# Side-chain swaps in a minibinder against a Fic family protein

The starting design was a 74-residue, three-helix minibinder modelled against a Fic family protein from Eubacteriales.

Target sequence, possibly one domain of the protein: MKRTEEQLDAKQILSVIEKYSLALDLLDAYDHQNMKRPEGGNTIYILSYQECRKVIDSMGYGESSDVFGNEKDDSFKGSIGAIYQTFAGQEVYPSLEEKAANLLYFITKNHSFSDGNKRIAAAIFLYFMDRNQALFLDGEKIISDHTLVALTIMIAESRPEEKEMMISVIMNCLK

Starting binder sequence: QLRRFTAAELADVTELFALVVDLVKKFGDPSPDVITFVRLLLRYLRNRGKPNLPEILKELQAAAAKIQKAIEEA

Co-folded model of the target and the binder:
């Protein structure tokens, strides 16, 4: 039976966040012992569509939905690319926080997938923050799991004209 | 149509958003109460600077009180 539109289900979103955060935390603990932050250059990691696709596929391994992560169109690739957009030679979203907030917003809002939009948005957000070595500060996650769930629900319930408001709330949570 | 928050407005939104976070913690899934409160919060934010804002705030405060009472009864 096809699910009626992706359900707003905090339990499902929270389960994905907890599972993926645990995996990232274990990897960060290992890497923290064996890696140091690069000194020079404050470059923001450039996400590729392909690595995001791999994250989604790994999530789908344990999901019961037949259509989890199935892309309806090209908008997911567009959402990833949009956070690196420039205008007149200047980045539209120059900071890590602006890129991360818009990434969460675009994936949640654009409905790129037949199922899993909010879960995928949360996972890709966490992955992006982790690849930028910004998911943890002094051993603590910079955003609680419950806060991330609440953000996806709020974004989903918002209207398109409320985007700037949503971005402000998300960025405030990343301080 | 909506402009960026002032610092004071963002602080107020942060406090109200914390109640959404508490709801997610309490219930662990989307309940009608979580969705209802989120929709009221969004309506409040939509109406910043408009004459009907005090009415919406009263509804939001009533919803928050109901939620707080439910939390205390658990």
């Amino acid at each position: 039976m096809k699910r009626t539109e992706e359900q707003l289900d905090a339990k499902q979103i929270l389960s994905v966040i907890e599972k993926y955060s645990l995996a990232l935390d274990l990897l960060d603990a290992y890497d923290h012992q064996n890696m140091k932050r690069p000194e020079g250059g404050n470059t923001i990691y450039i996400l590729s569509y392909q690595e995001c696709r791999k994250v989604i596929d790994s999530m789908g391994y344990g999901e019961s939905s037949d259509v989890f992560g199935n892309e309806k169109d090209d908008s997911f690739k567009g959402s990833i690319g949009a956070i690196y957009q420039t205008f007149a030679g200047q980045e539209v979203y120059p900071s890590l926080e602006e890129k991360a907030a818009n990434l969460l917003y675009f994936i949640t809002k654009n409905h790129s997938f037949s199922d899993g939009n909010k879960r995928i948005a949360a996972a890709i957000f966490l992955y992006f923050m982790d690849r930028n070595q910004a998911l943890f500060l002094d051993g603590e996650k910079i955003i609680s799991d419950h806060t991330l769930v609440a953000l996806t629900i709020m974004i989903a319930e918002s209207r398109p004209e409320e985007k700037e408001m949503m971005i402000s709330v998300i960025m405030n949570c990343l301080k | 149509q909506l402009r960026r928050f002032t610092a004071a407005e963002l602080a107020d939104v942060t406090e109200l958003f914390a109640l959404v976070v508490d709801l997610v913690k309490k219930f662990g899934d989307p309940s009608p109460d979580v969705i209802t409160f989120v929709r009221l919060l969004l309506r409040y934010l939509r109406n910043r600077g408009k004459p009907n804002l005090p009415e919406i705030l009263k509804e939001l405060q009533a919803a928050a009180a109901k939620i707080q009472k439910a939390i205390e009864e658990a």

The binder's first helix laid Phe17 against target Ala150, Leu151, Met154 and Cys173, a largely nonpolar patch. Its second helix placed Val38, Leu42 and Leu45 along the target's methionines, while its Arg39 and Arg46 formed salt bridges with target Glu157 and Glu162, respectively. Its N-terminal loop rested near target Met165 and Ser168.

All structures and binding effects here are computational estimates that experiments would have to confirm.

## The connecting loop and its neighbours

The first mutant, D29E with P30D, ranked higher than the start and became the current lead. Binder Asp29 had only grazed target residues 9 to 11, whereas the longer Glu29 formed a salt bridge with target Lys118. Binder Asp30 gave up proline's packing on target Leu8, Asp9 and Ala10. The whole binder also shifted, and its Phe5 gained a backbone hydrogen bond to target Asn172, so the benefit may have arisen far from either swap.

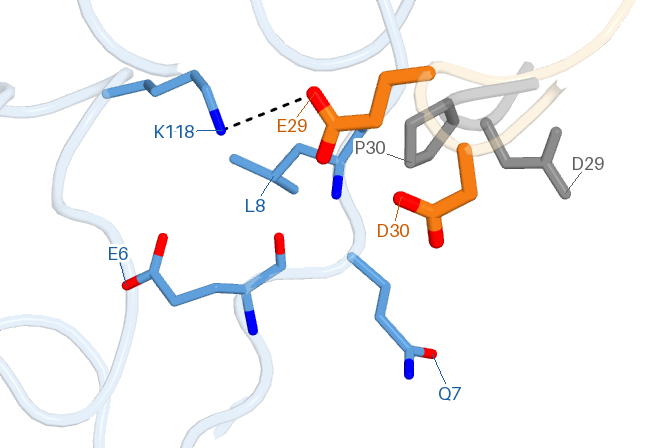
D29E and P30D near target Leu8 and Lys118, with the old binder laid onto the new pose (old side chains gray, new ones orange, target residues blue). Here and below, any dashes link polar atoms that lie close in one sampled model; the discussion ignores those that don't recur across predictions.

R3K with L42V was predicted to weaken binding and was dropped. Binder position 3 only brushed target Asn172 in either form. On the binder's second helix, Leu42 had spanned target Met154, Ser158 and Met165, but the shorter valine reached only Met165. Binder Arg39 also switched from target Glu157 to Glu162, approaching the like-charged target Arg159. Lost packing and repulsion may both have contributed.

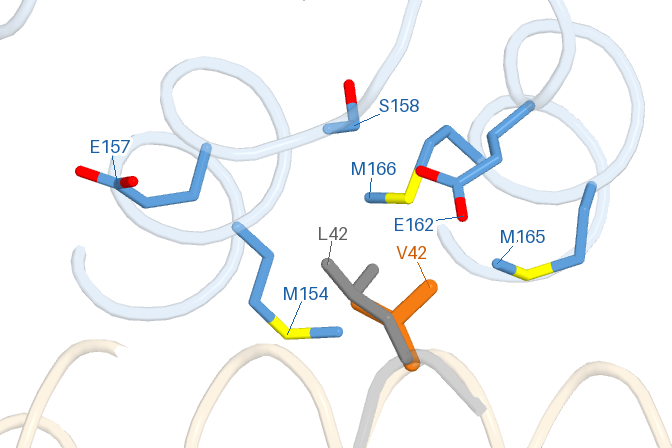
L42V among target Met154, Ser158 and Met165.

Combining V20L with E29T gave a mutant that ranked higher and took over as the current lead. The larger binder Leu20 kept target Ala150 and exchanged Ile153 for Met154, while binder Val21 and Lys25 picked up target Leu14. Binder Thr29 surrendered the salt bridge to target Lys118. That bridge was evidently dispensable, perhaps because nonpolar packing along the first helix made up for it.

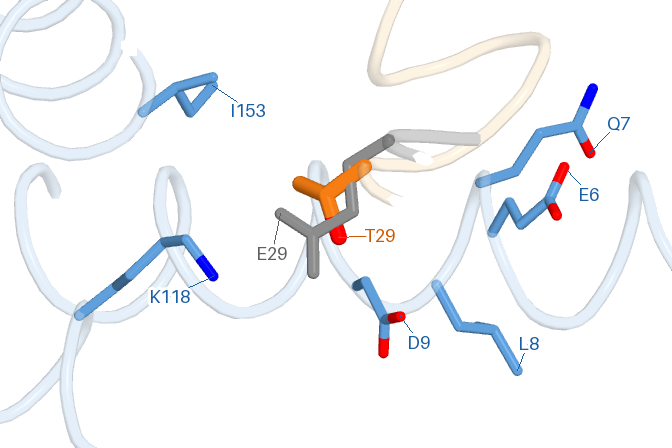
E29T with target Leu8, Asp9, Lys118 and Ile153.

## The N-terminal loop and the second helix

L2F and K26H left the ranking about level and were not kept. Binder Phe2 lay against target Ser168 just as leucine had, so the ring found no new partner. Binder His26 lost only lysine's faint contact with target Arg3 and Gln7. Both positions appeared peripheral.

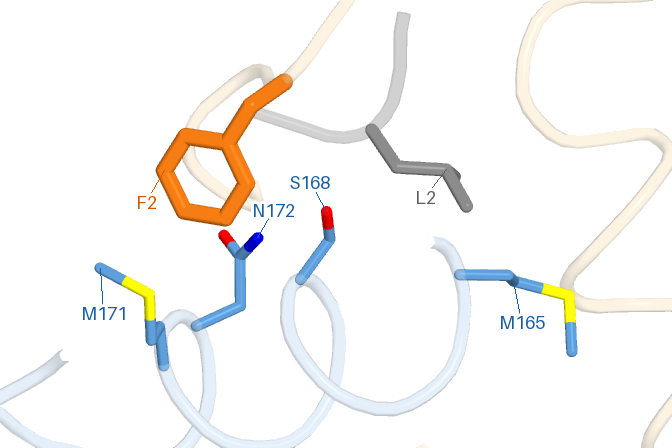
L2F beside target Ser168, Met171 and Asn172.

I35K together with L42R was predicted to strengthen binding, and this mutant became the current lead. Binder Ile35 had made no lasting contact, but Lys35 formed a salt bridge with target Glu157. Binder Arg42 gave up leucine's contact with target Met154, stayed against Ser158 and paired with Glu162. Long, positive side chains plausibly suited these acidic residues, although the credit could not be divided between the swaps.

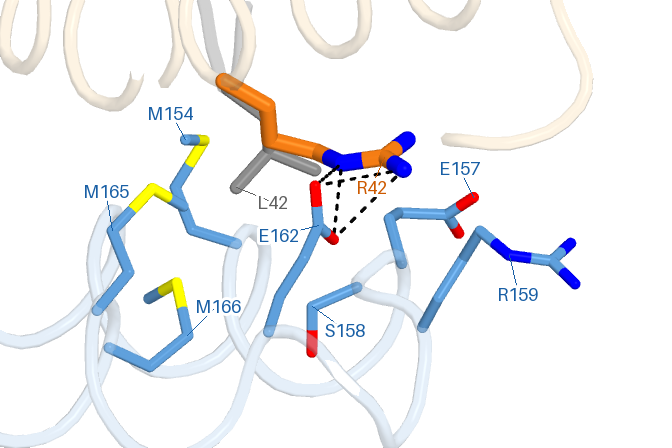
L42R with target Met154, Glu157, Ser158 and Glu162.

The mutant carrying A18D and L45T ranked far lower and was discarded. Binder Leu45 had covered target Met165 and Val169, and threonine retained only Val169. Binder Arg46 also lost its hold on target Met165. At binder position 18, aspartate skimmed target His146 where alanine had been free. Both new residues favor helices less than the old ones, so either could have been costly.

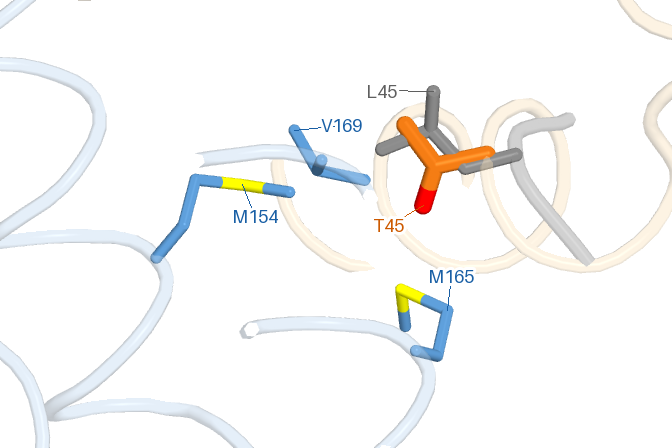
L45T, from the mutant with A18D, near target Met154, Met165 and Val169.

When L45T was paired with E73A, predicted binding weakened greatly, and the current lead stood. Binder position 73 had no stable target contact before or after, which cast suspicion on the shared swap. Yet binder Thr45 still touched target Met165 and Val169, and binder Arg48 gained a hydrogen bond to target Ser168, so the contacts did not explain the drop. A polar, beta-branched residue may have been poorly suited to a helix facing nonpolar side chains.

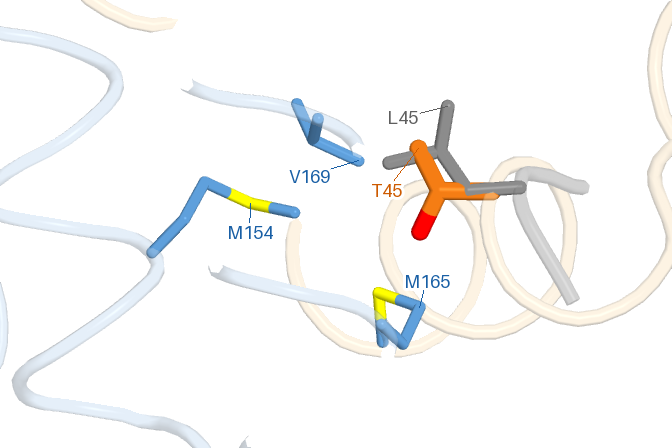
L45T, from the mutant with E73A, near target Met154, Met165 and Val169.

## The first helix and the nonpolar patch

F17Y with A18G ranked far below the current lead. Binder Phe17 had nestled against target Ala150, Leu151 and Val169, but the mutant could not be placed reliably, leaving no new contacts to read. Tyrosine's hydroxyl may have been costly to bury in that patch, and glycine may have loosened the binder's helix.

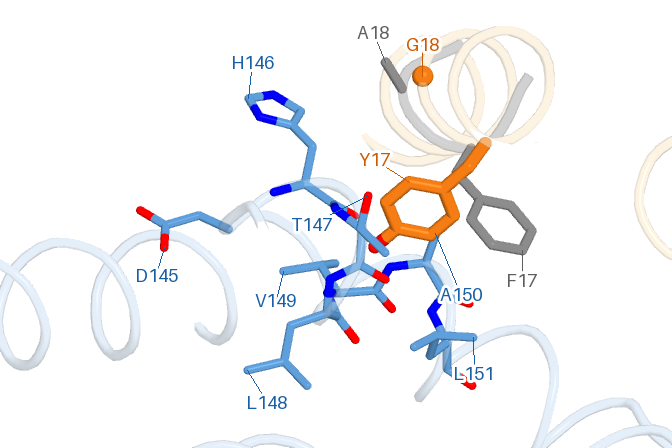
F17Y and A18G laid onto the earlier design's pose, near target His146, Ala150 and Leu151.

At the same positions, F17G and A18L were predicted to weaken binding sharply. Again no dependable binding arrangement emerged, and neither pair was kept. Glycine removed the ring altogether, and leucine next door did not compensate, probably because binder position 18 had not been engaging the target.

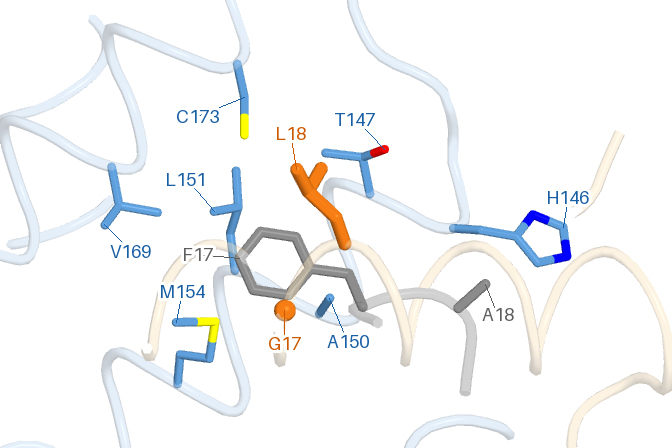
F17G and A18L with target Ala150, Leu151, Met154 and Val169.

A mutant combining F17H and R42L ranked much lower and was set aside, its position on the target uncertain. Histidine offered a smaller, more polar ring to the nonpolar patch, while leucine could not replace the salt bridge from binder Arg42 to target Glu162. The results so far suggested a need for a large nonpolar group at binder position 17, though each involved a second swap.

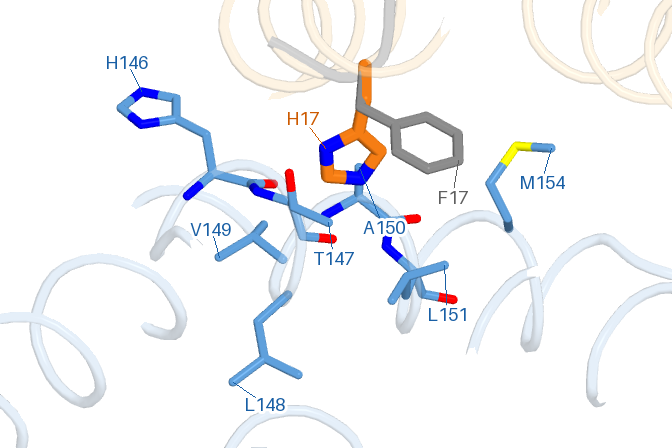
F17H laid onto the earlier design's pose, beside target Ala150, Leu151 and Met154.

## The target's C-terminal helix and acidic patch

F5L with R42Q brought a large predicted weakening and was rejected. Binder Phe5 had lain against target Val169 and Asn172, and binder Arg42 had paired with target Glu162. The mutant had no trustworthy placement. Shrinking the ring to leucine and replacing the charge with a neutral amide may have loosened separate anchors at once.

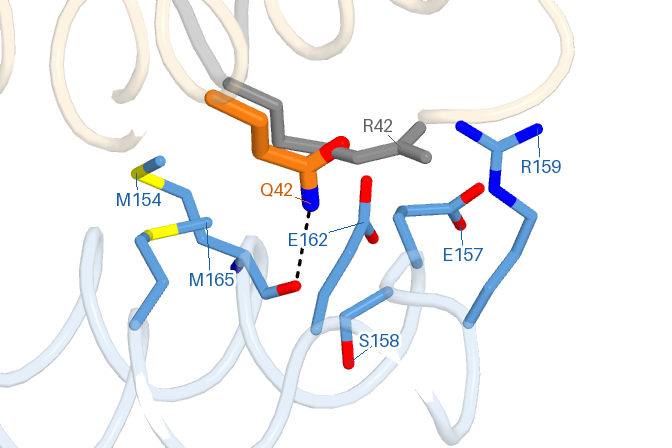
R42Q near target Glu157, Ser158 and Glu162.

The swaps L2V and K35G ranked lower, leaving the current lead in place. Binder Val2 preserved leucine's contact with target Ser168, but Gly35 lost the salt bridge to target Glu157, and binder Leu10 came away from target Cys173. The missing charge and glycine's flexibility within a helix seemed the likeliest causes.

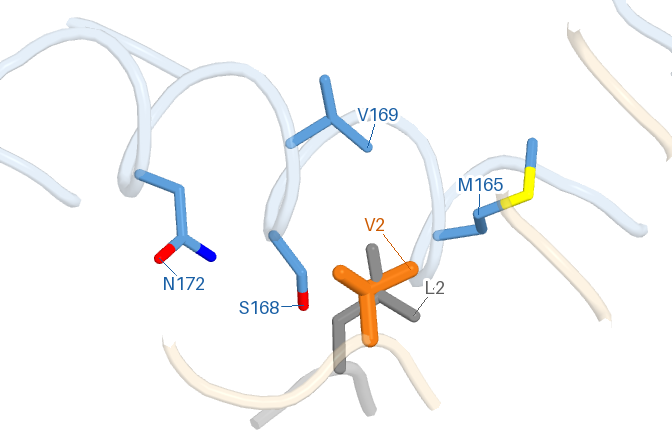
L2V beside target Met165, Ser168 and Asn172.

With L2I and K58A, predicted binding was essentially unchanged, and neither swap was carried forward. Binder Ile2 only skimmed target Ser168 and Met171, and binder position 58 stayed clear of the target. Binder Leu10 again lost target Cys173, suggesting that this loss alone had not accounted for the previous result.

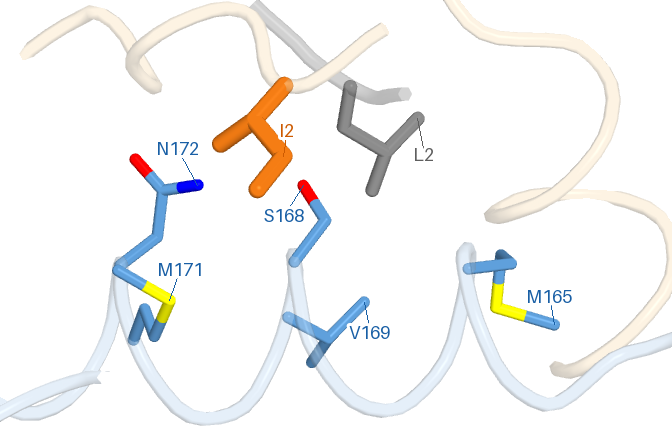
L2I beside target Ser168 and Met171.

V38N plus L45A ranked about even with the current lead and was not adopted. Binder Ala45 scarcely reached target Met165 and Val169, where leucine had packed. However, binder Asn38 kept target Glu157 and added Met154, and binder Arg42 gained target Met154 and Met166. These gains may have offset the loss, or helix-friendly alanine may simply have been tolerated. Reduced size alone was therefore a doubtful explanation for the threonine results.

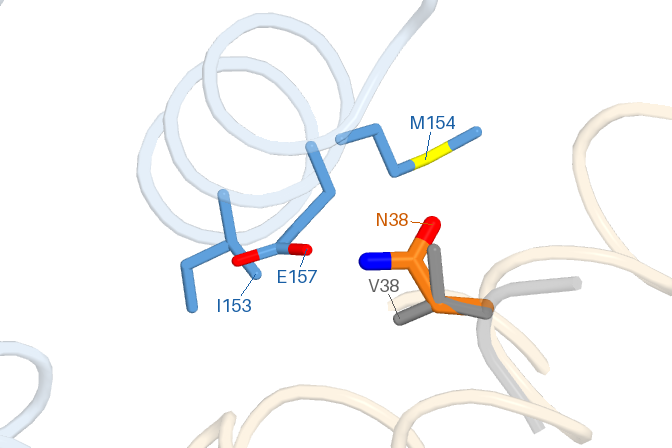
V38N with target Ile153, Met154 and Glu157.

Q1L with F5L ranked far lower and was dropped. Binder Gln1 had made only glancing contact with target Glu164, which leucine lost. Binder Leu5 kept the packing and backbone hydrogen bond to target Asn172 but no longer reached Val169. Because a backbone bond does not require a particular side chain, the ring's reach was probably what set phenylalanine apart.

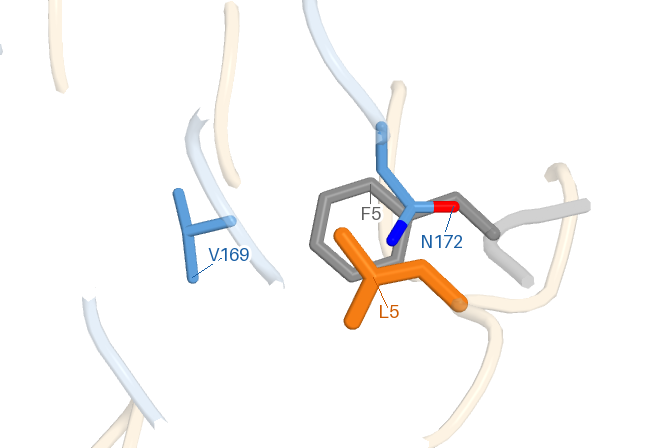
F5L next to target Val169 and Asn172.

Pairing F5H with K35V was predicted to weaken binding severely, so the current lead remained. The mutant's placement was too uncertain to assign contacts. A polar histidine was presumably a poor substitute for binder Phe5 against target Val169, and valine lacked the charge with which binder Lys35 had engaged target Glu157.

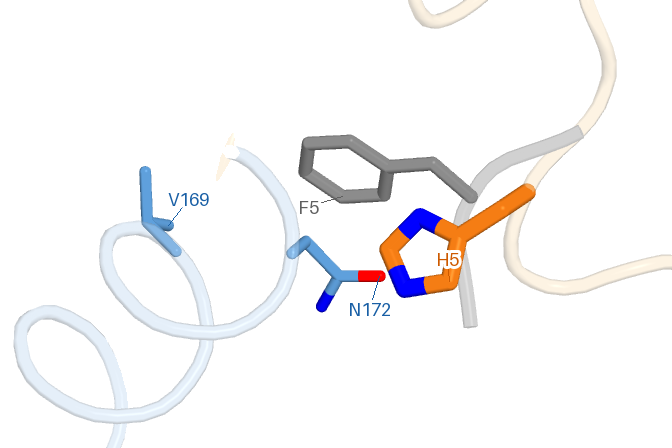
F5H laid onto the earlier design's pose, next to target Val169 and Asn172.

The D22L and R42L mutant ranked lower and was not kept. Binder position 22 lost only a marginal contact with target His146. Binder Leu42 regained packing on target Met154 but forfeited the salt bridge to Glu162, suggesting that the charge pair was worth more here than the nonpolar contact.

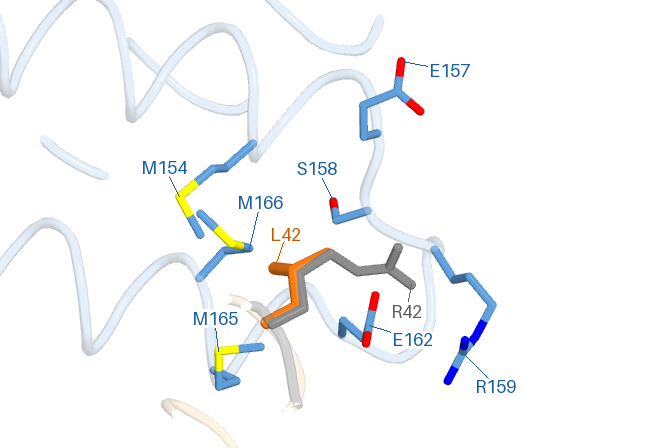
R42L among target Met154, Ser158 and Glu162.

V38Y with R42N was expected to weaken binding and was passed over. Binder Tyr38 leaned on target Glu157 as valine had, gaining no partner for its bulk. The short, neutral binder Asn42 touched target Met165 instead of Ser158 and Glu162. This again fitted a preference for length and positive charge at that position.

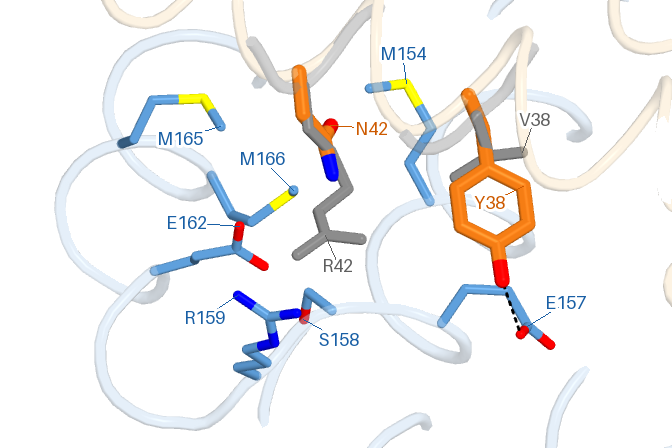
R42N and V38Y with target Glu157, Ser158, Glu162 and Met165.

## What the target wants from a binder

The best design overall was the mutant that introduced I35K and L42R, which also carried V20L, E29T and P30D. It ranked far higher than the start, and its interface was predicted with confidence.

Final binder sequence: QLRRFTAAELADVTELFALLVDLVKKFGTDSPDVKTFVRLLRRYLRNRGKPNLPEILKELQAAAAKIQKAIEEA

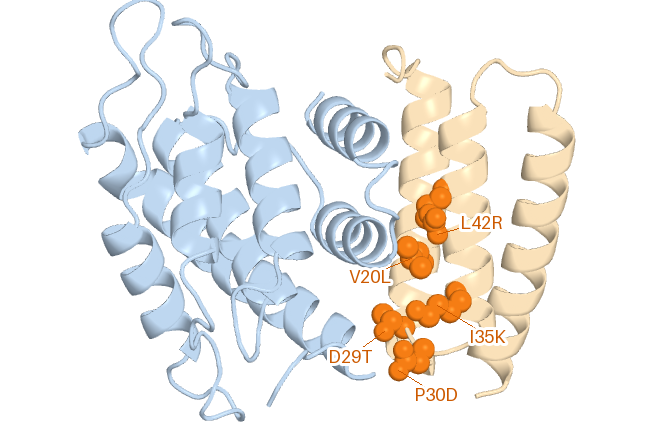
The final complex, with the target pale blue, the binder pale orange and the side chains that differ from the start as orange spheres.

The predictions favored phenylalanine at binder positions 17 and 5, the former against target Ala150, Leu151 and Val169 and the latter against target Val169 and Asn172. Binder Leu20 extended the nonpolar face to target Met154, and binder Leu45 covered target Met165 and Val169. Alongside this face, the predictions favored long, positive side chains, with binder Lys35 meeting target Glu157 and binder Arg42 and Arg46 meeting target Glu162. Binder positions 2, 26 and 58 appeared tolerant of change.

Because the swaps came in pairs, these single-position preferences remain inferences. On that footing, the predictions argued against smaller or more polar replacements for either binder phenylalanine, threonine at position 45, glycine within the contacting helices, and neutral residues at positions 35 and 42.